Client: The target is a putative transcriptional regulator from Corynebacterium: MVFEEAAHEKVRRASRIISALDSPQRLHIVERLAERDHVVHELVEQLGKSQPLVSQHLRVLKKAGIVEPTRRGREVIYRLVAPEVVTIIDLAAVLGTPDSERGSN

The starting antibody Fv, numbered sequentially along each chain, is: VH: QVQLKESGPGLVAPSQSLSITCTVSGFSFEYQRFHWVRQPPGKGLEWLGVILNADITDYNSALMSRLSINRDNSKSQVFLKLNSLQTDDTAIYYCARLNRAEGYLLDYWGQGTLVTVSA VL: DIQMTQSPASLSASVGETVTITCRASENINNNLAWYQHKQGKSPQLLVYNANNLAEGVPSRFSGSGSGTQFSLKINSLQPEDFGSYYCQHMDNHLSTFGGGTKLEIK

Predicted structure:
Amino acid sequence: MVFEEAAHEKVRRASRIISALDSPQRLHIVERLAERDHVVHELVEQLGKSQPLVSQHLRVLKKAGIVEPTRRGREVIYRLVAPEVVTIIDLAAVLGTPDSERGSN
Amino acid sequence: QVQLKESGPGLVAPSQSLSITCTVSGFSFEYQRFHWVRQPPGKGLEWLGVILNADITDYNSALMSRLSINRDNSKSQVFLKLNSLQTDDTAIYYCARLNRAEGYLLDYWGQGTLVTVSA
Amino acid sequence: DIQMTQSPASLSASVGETVTITCRASENINNNLAWYQHKQGKSPQLLVYNANNLAEGVPSRFSGSGSGTQFSLKINSLQPEDFGSYYCQHMDNHLSTFGGGTKLEIK
Repeated sequence: MVFEEAAHEKVRRASRIISALDSPQRLHIVERLAERDHVVHELVEQLGKSQPLVSQHLRVLKKAGIVEPTRRGREVIYRLVAPEVVTIIDLAAVLGTPDSERGSN
Repeated sequence: QVQLKESGPGLVAPSQSLSITCTVSGFSFEYQRFHWVRQPPGKGLEWLGVILNADITDYNSALMSRLSINRDNSKSQVFLKLNSLQTDDTAIYYCARLNRAEGYLLDYWGQGTLVTVSA
Repeated sequence: DIQMTQSPASLSASVGETVTITCRASENINNNLAWYQHKQGKSPQLLVYNANNLAEGVPSRFSGSGSGTQFSLKINSLQPEDFGSYYCQHMDNHLSTFGGGTKLEIK
């Protein structure tokens, strides 16, 4: 029925967002883009990773609807278009509060 | 230029409440996170609390019964309220921005505002 | 809560000397430690983050080291502008703790 299809679509949308955020590197990219727009070269330098890897992370975020590229000459500028994901990150941090106060290796 | 500026009452009587406003300029305020820190005279820095997105807050456990932090994204402002003031609440109060992109650090600080709690 | 024990509480030194300030965490905090300089009448200023990364604009005579529970801030060849107070800070997620501070005074 229609409401069963609507419920499955909600789960798929949530799964796409959560899956895109399940990466320390992609969380780092989101935090950088929340501060300002970036070209790929800036993110490569800031993350200390190869350009192909950073570009792959950006593609994952784009497919999830979290970031959007704009071409300017030879450069591609990325922008955070779903800034609400920063709130998801903050909530996840709070949920780990008891463990976050304990040391780890 | 990113700037944070605290504005407070200066002198407040004991048992009253303290309200301080941190105004942020030169930067997009929405989705930023802020800490409050104070320094009593002759003492060290004391962390008070933080406000994250969606008004998610956390506080120094010693003060949490008297302390609240709020924000108004439309005015680019963060607010500190401390109730039931005592003279040992006299301090310079600072707001600071949490930078999570580099790690966990406070990269921009306001100039501070002195609040004196005295009869 | 994690406690940060900073030592010494005060330190006297001359211009040109090298000094070391230490900070101990009550539990393993990996590299989640920052150092701040605080001069009277000024705002605190970040010196080091992630234990050993120098903040932008900070002179190279400052260096941070350590991980786990033991951390140090080293200042080589002290300059007159280096006198003031120093604080370590641990912050993880949304909680924070400062060390007790070290007042660095001119001898």

Consultant: All structures and binding effects here are computed, and none has been checked by experiment.

Client: What does heavy N53→W / light L95→N do?

Consultant: It is predicted to be strongly deleterious. Heavy N53, in CDR-H2, rests against target T87 and makes a backbone hydrogen bond with target D90, while light L95 only grazes target E101. The variant cannot be placed reliably. Tryptophan may be too bulky beside that target helix, but either mutation could be responsible.

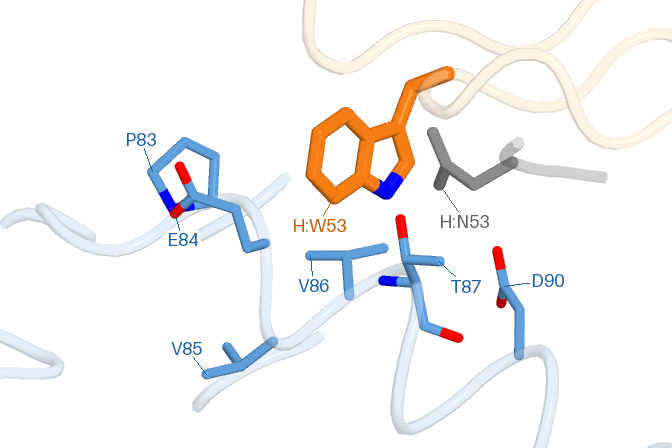
Heavy N53→W near target T87 and D90, with the old side chain gray, the new one orange and target residues blue. In every panel, a dashed line is a polar contact in that particular model; the text follows the consensus of the predictions, so the two can differ.

Client: How about heavy Q32→Y / light N28→S?

Consultant: This design ranks far worse than the start. Heavy Q32 has only marginal contact with target A34, and light N28 has no consistent partner. The variant has no dependable binding geometry, and those sparse original contacts don't explain the loss.

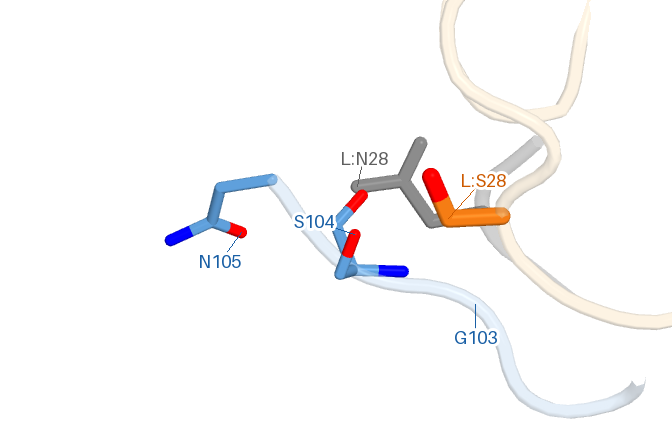
Light N28→S overlaid on the earlier pose, with target G103, S104 and N105.

Client: And heavy N53→D / light N28→S?

Consultant: A large predicted loss, so the start remains the best design so far. No trustworthy pose emerges. Aspartate is about the size of asparagine but would put a negative charge near target D90. Repulsion is plausible, although light N28→S also appears in the previous design and could contribute.

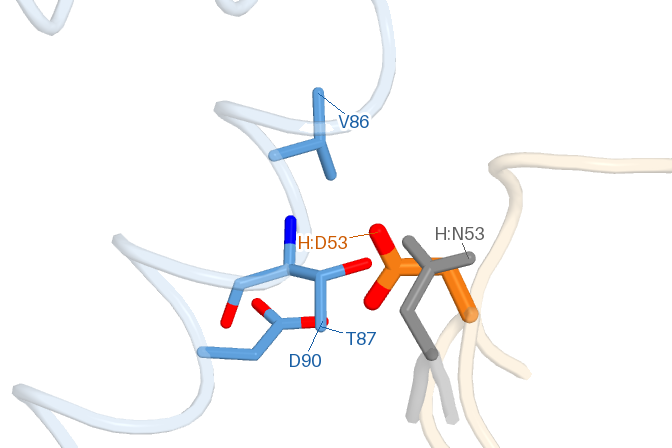
Heavy N53→D overlaid on the earlier pose, beside target V86, T87 and D90.

Client: What happens with heavy Y31→V / heavy N53→T?

Consultant: The pair is predicted to be beneficial and carries forward. Heavy V31 keeps the tyrosine's contacts with target P83 and V86 and adds target A34, a nonpolar patch suited to valine. Heavy T53 preserves the asparagine's interactions and adds hydrogen bonds to target T87 and D90. These gains may outweigh losing the salt bridge from heavy R100 to target D90 and the hydrogen bond from light H94 to target T97. Neither mutation can be credited alone.

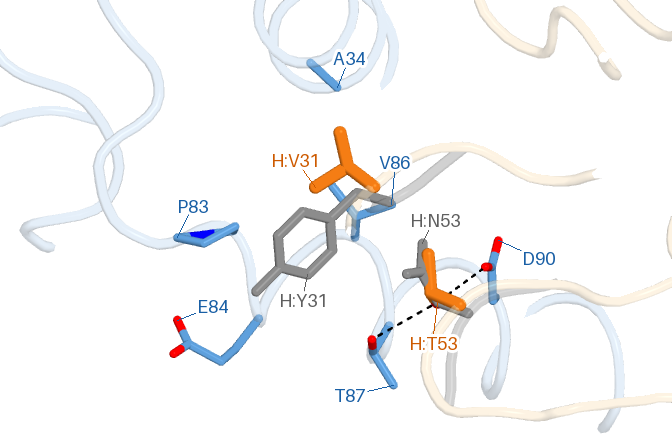
Heavy Y31→V / heavy N53→T with target A34, P83, V86, T87 and D90.

Client: From there, what about heavy V31→G / heavy N99→H?

Consultant: That is predicted to be very harmful. Glycine removes the side chain that meets target A34, P83 and V86, and may loosen CDR-H1. Heavy N99 only brushes target E35. Lost nonpolar contact is a reasonable guess, but the variant's placement is too uncertain to confirm it.

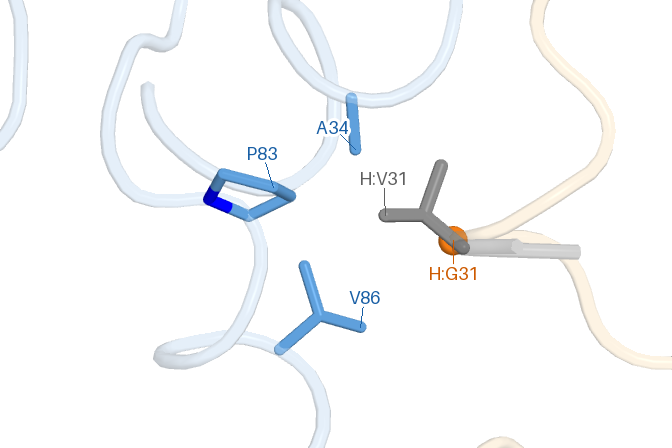
Heavy V31→G beside target A34, P83 and V86.

Client: How does heavy R33→E / heavy N99→Q fare?

Consultant: It ranks far worse than the best design so far. Heavy R33 forms salt bridges with target E31 and D90, so glutamate would put a negative charge between acids. That seems more consequential than altering heavy N99's faint contact with target E35, though there is no reliable pose to inspect.

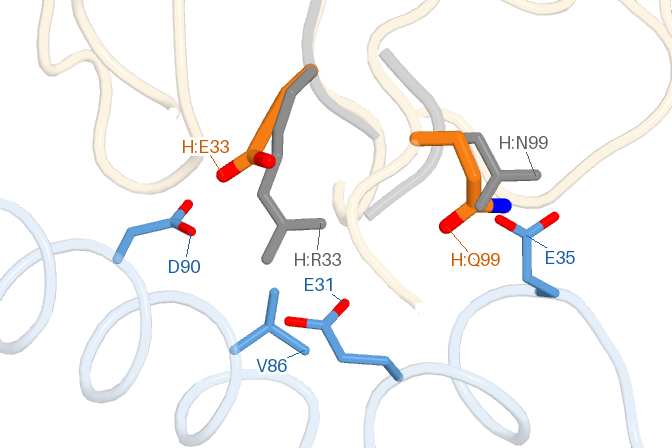
Heavy R33→E / heavy N99→Q overlaid on the earlier pose, with target E31, E35 and D90.

Client: What about heavy R33→N / heavy L52→R?

Consultant: The result is a predicted loss. Heavy N33 loses the salt bridges and scarcely reaches target D90. Heavy L52 lies against that same aspartate, whereas its arginine replacement only skims target D90 and V94, so a nearby positive charge apparently cannot stand in. Heavy R100 gains contacts with target E35 and V86, but heavy T53 and A101 lose backbone hydrogen bonds to target D90 and H28, respectively.

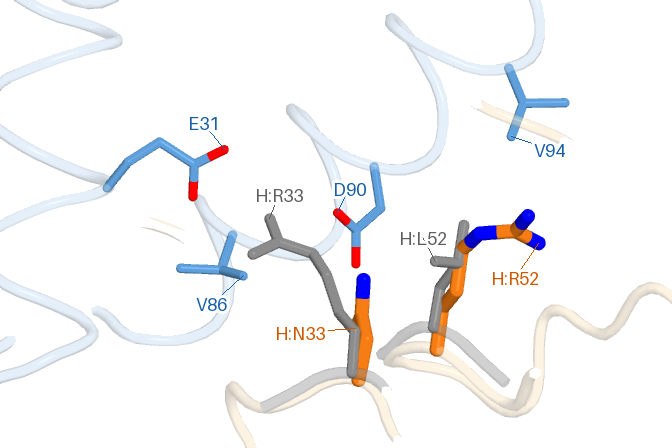
Heavy R33→N / heavy L52→R with target E31, D90 and V94.

Client: And heavy R33→A / heavy A101→V?

Consultant: This is predicted to be deleterious. Heavy A33 makes no lasting target contact. Heavy V101 sits against target E31 and R32 as alanine does, with its backbone hydrogen bond moving from target H28 to R32. Heavy R100 regains its salt bridge to target D90, which seems insufficient to make up for the missing arginine.

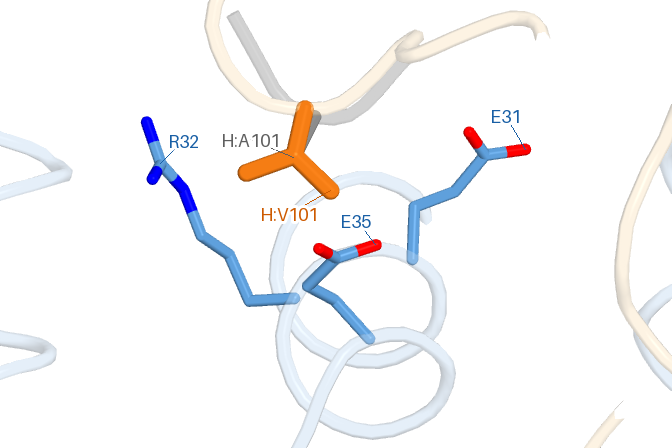
Heavy A101→V near target E31, R32 and E35.

Client: What comes of heavy R33→F / heavy D58→S?

Consultant: A large loss is predicted. Phenylalanine offers bulk but no charge to pair with target E31 and D90, and the variant has no convincing placement. Heavy D58 has no stable contact to lose, so the arginine replacement is the likelier cause.

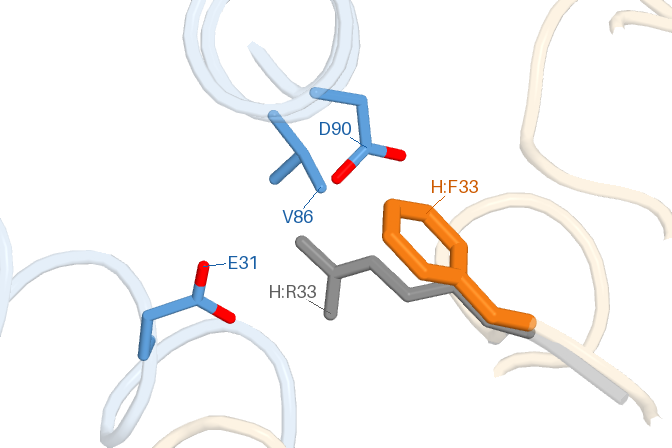
Heavy R33→F overlaid on the earlier pose, with target E31, V86 and D90.

Client: How about heavy A101→S / light H94→L?

Consultant: The pair is predicted to be neutral and is not kept. Heavy S101 stays against target E31 and R32, with a backbone hydrogen bond to target R32 instead of H28. Light L94 retains histidine's contact with target R102 and trades target T97 for V94. These look like roughly even exchanges.

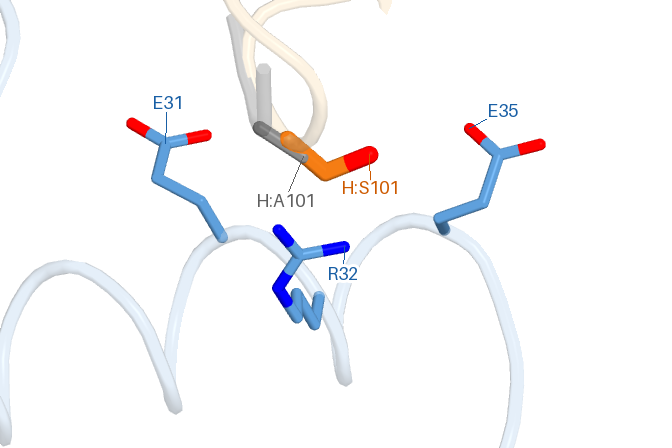
Heavy A101→S beside target E31, R32 and E35.

Client: What does heavy D58→Q / heavy A101→K give?

Consultant: It ranks about level with the best design so far, which stays in place. Heavy Q58 gains a hydrogen bond to the backbone of target G103. Heavy K101 makes backbone hydrogen bonds with target H28 and R32, but brings its positive charge close to that arginine. As the pose shifts, heavy M64 meets target G103, heavy R100 pairs with target D90, and light N93 leaves target A93. Gains and costs may cancel.

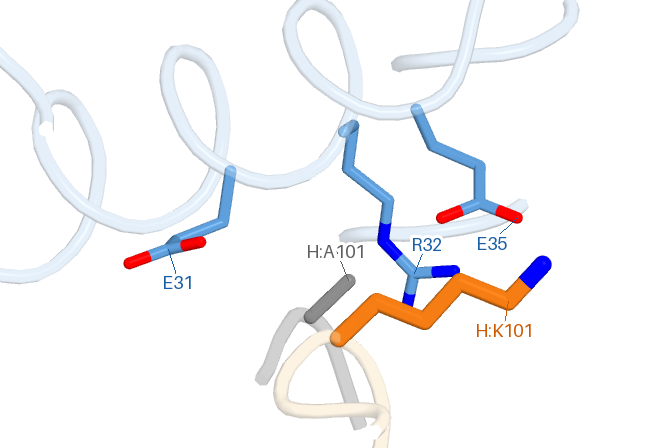
Heavy A101→K with target E31, R32 and E35.

Client: And heavy D58→G / light N93→L?

Consultant: This is a predicted gain, and both mutations carry forward. The contacts don't explain it. Heavy position 58 has no steady partner before or after, and light L93 only grazes target D90 and A93, whereas the asparagine rests against target A93.

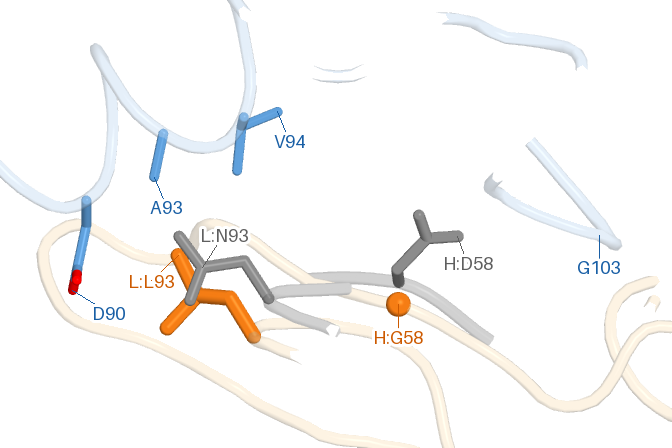
Heavy D58→G / light N93→L with target D90, A93, V94 and G103.

Client: What about heavy S28→W / heavy Y59→L?

Consultant: Together they are predicted to be helpful, making this the best design so far. Heavy S28 has no persistent contact, while tryptophan reaches target L80 and P83, plausibly covering more nonpolar surface with its broad ring. Heavy position 59 swaps a glancing contact with target S104 for one with target E101. Heavy M64 also settles against target S100, and light L93 against target D90, so the gain may have several sources.

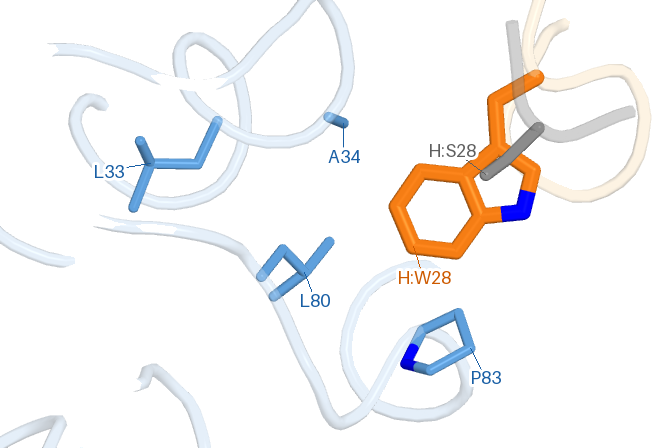
Heavy S28→W beside target L33, A34, L80 and P83.

Client: How does heavy W28→S / heavy E102→T compare?

Consultant: It ranks worse. Heavy S28 gives up target L80 and P83 and merely brushes target A34. Heavy T102 cannot keep the glutamate's salt bridge with target R32. Either loss could matter, and a restored salt bridge from heavy R100 to target D90 apparently does not compensate.

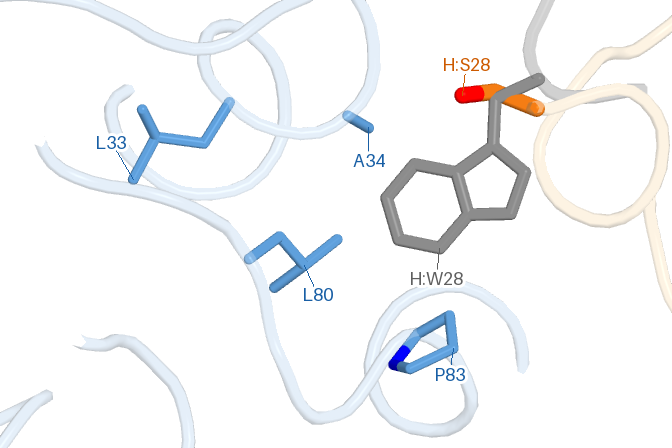
Heavy W28→S near target L33, A34, L80 and P83.

Client: And heavy I56→W / heavy R100→Y?

Consultant: That combination is predicted to be very harmful. Heavy I56 fits against target D90 and L91, whereas tryptophan meets target V94 instead. Heavy Y100 keeps the contact with target E31 but lacks arginine's complementary charge. The pose shifts, separating heavy M64 from target S100 and moving light L93 from target D90 to A93 and V94. Added bulk, lost charge or both may be responsible.

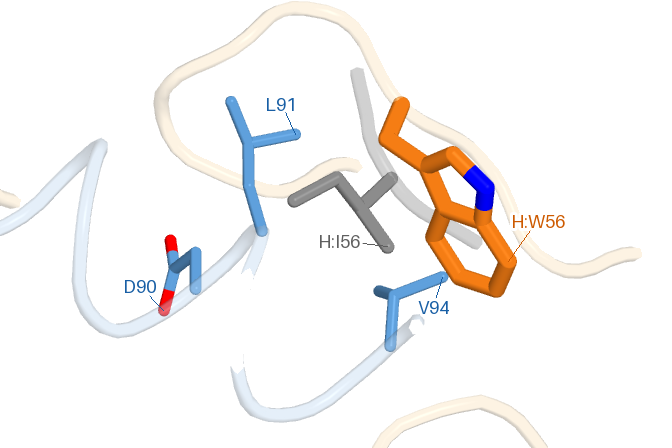
Heavy I56→W with target D90, L91 and V94.

Client: Which design ranks best overall?

Consultant: The one carrying heavy S28→W / heavy Y31→V / heavy N53→T / heavy D58→G / heavy Y59→L / light N93→L. It ranks far better than the start, and its interface is predicted with confidence.

Its sequence is: VH: QVQLKESGPGLVAPSQSLSITCTVSGFWFEVQRFHWVRQPPGKGLEWLGVILTADITGLNSALMSRLSINRDNSKSQVFLKLNSLQTDDTAIYYCARLNRAEGYLLDYWGQGTLVTVSA VL: DIQMTQSPASLSASVGETVTITCRASENINNNLAWYQHKQGKSPQLLVYNANNLAEGVPSRFSGSGSGTQFSLKINSLQPEDFGSYYCQHMDLHLSTFGGGTKLEIK

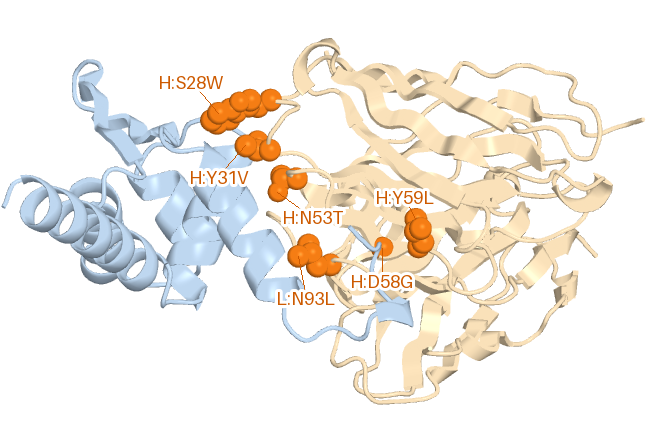
The final complex, with the target pale blue, the binder pale orange and side chains that differ from the start as orange spheres.

Client: What does this target want from a binder?

Consultant: The predictions favor matched charges along its helices, supplied mainly by the heavy chain. Heavy R33 bridges target E31 and D90, and every design replacing it ranks worse. Heavy E102 pairs with target R32, and heavy R97, which is never varied, with target E35.

They also favor nonpolar side chains over target A34, L80, P83 and V86, with a large aromatic at heavy 28 and a compact valine at heavy 31. Along target T87, D90 and L91, the preferred arrangement is a small hydrogen-bonding threonine at heavy 53, flanked by aliphatic heavy L52 and I56. Light residues 93 to 95 extend the interface from target D90 to E101. Heavy 101 and light 94 appear more tolerant of substitution.

The predictions argue against acids at heavy 33 or 53 near target D90, tryptophan at heavy 53 or 56, and glycine at heavy 31. Because the mutations come in pairs, each single-position preference remains an inference.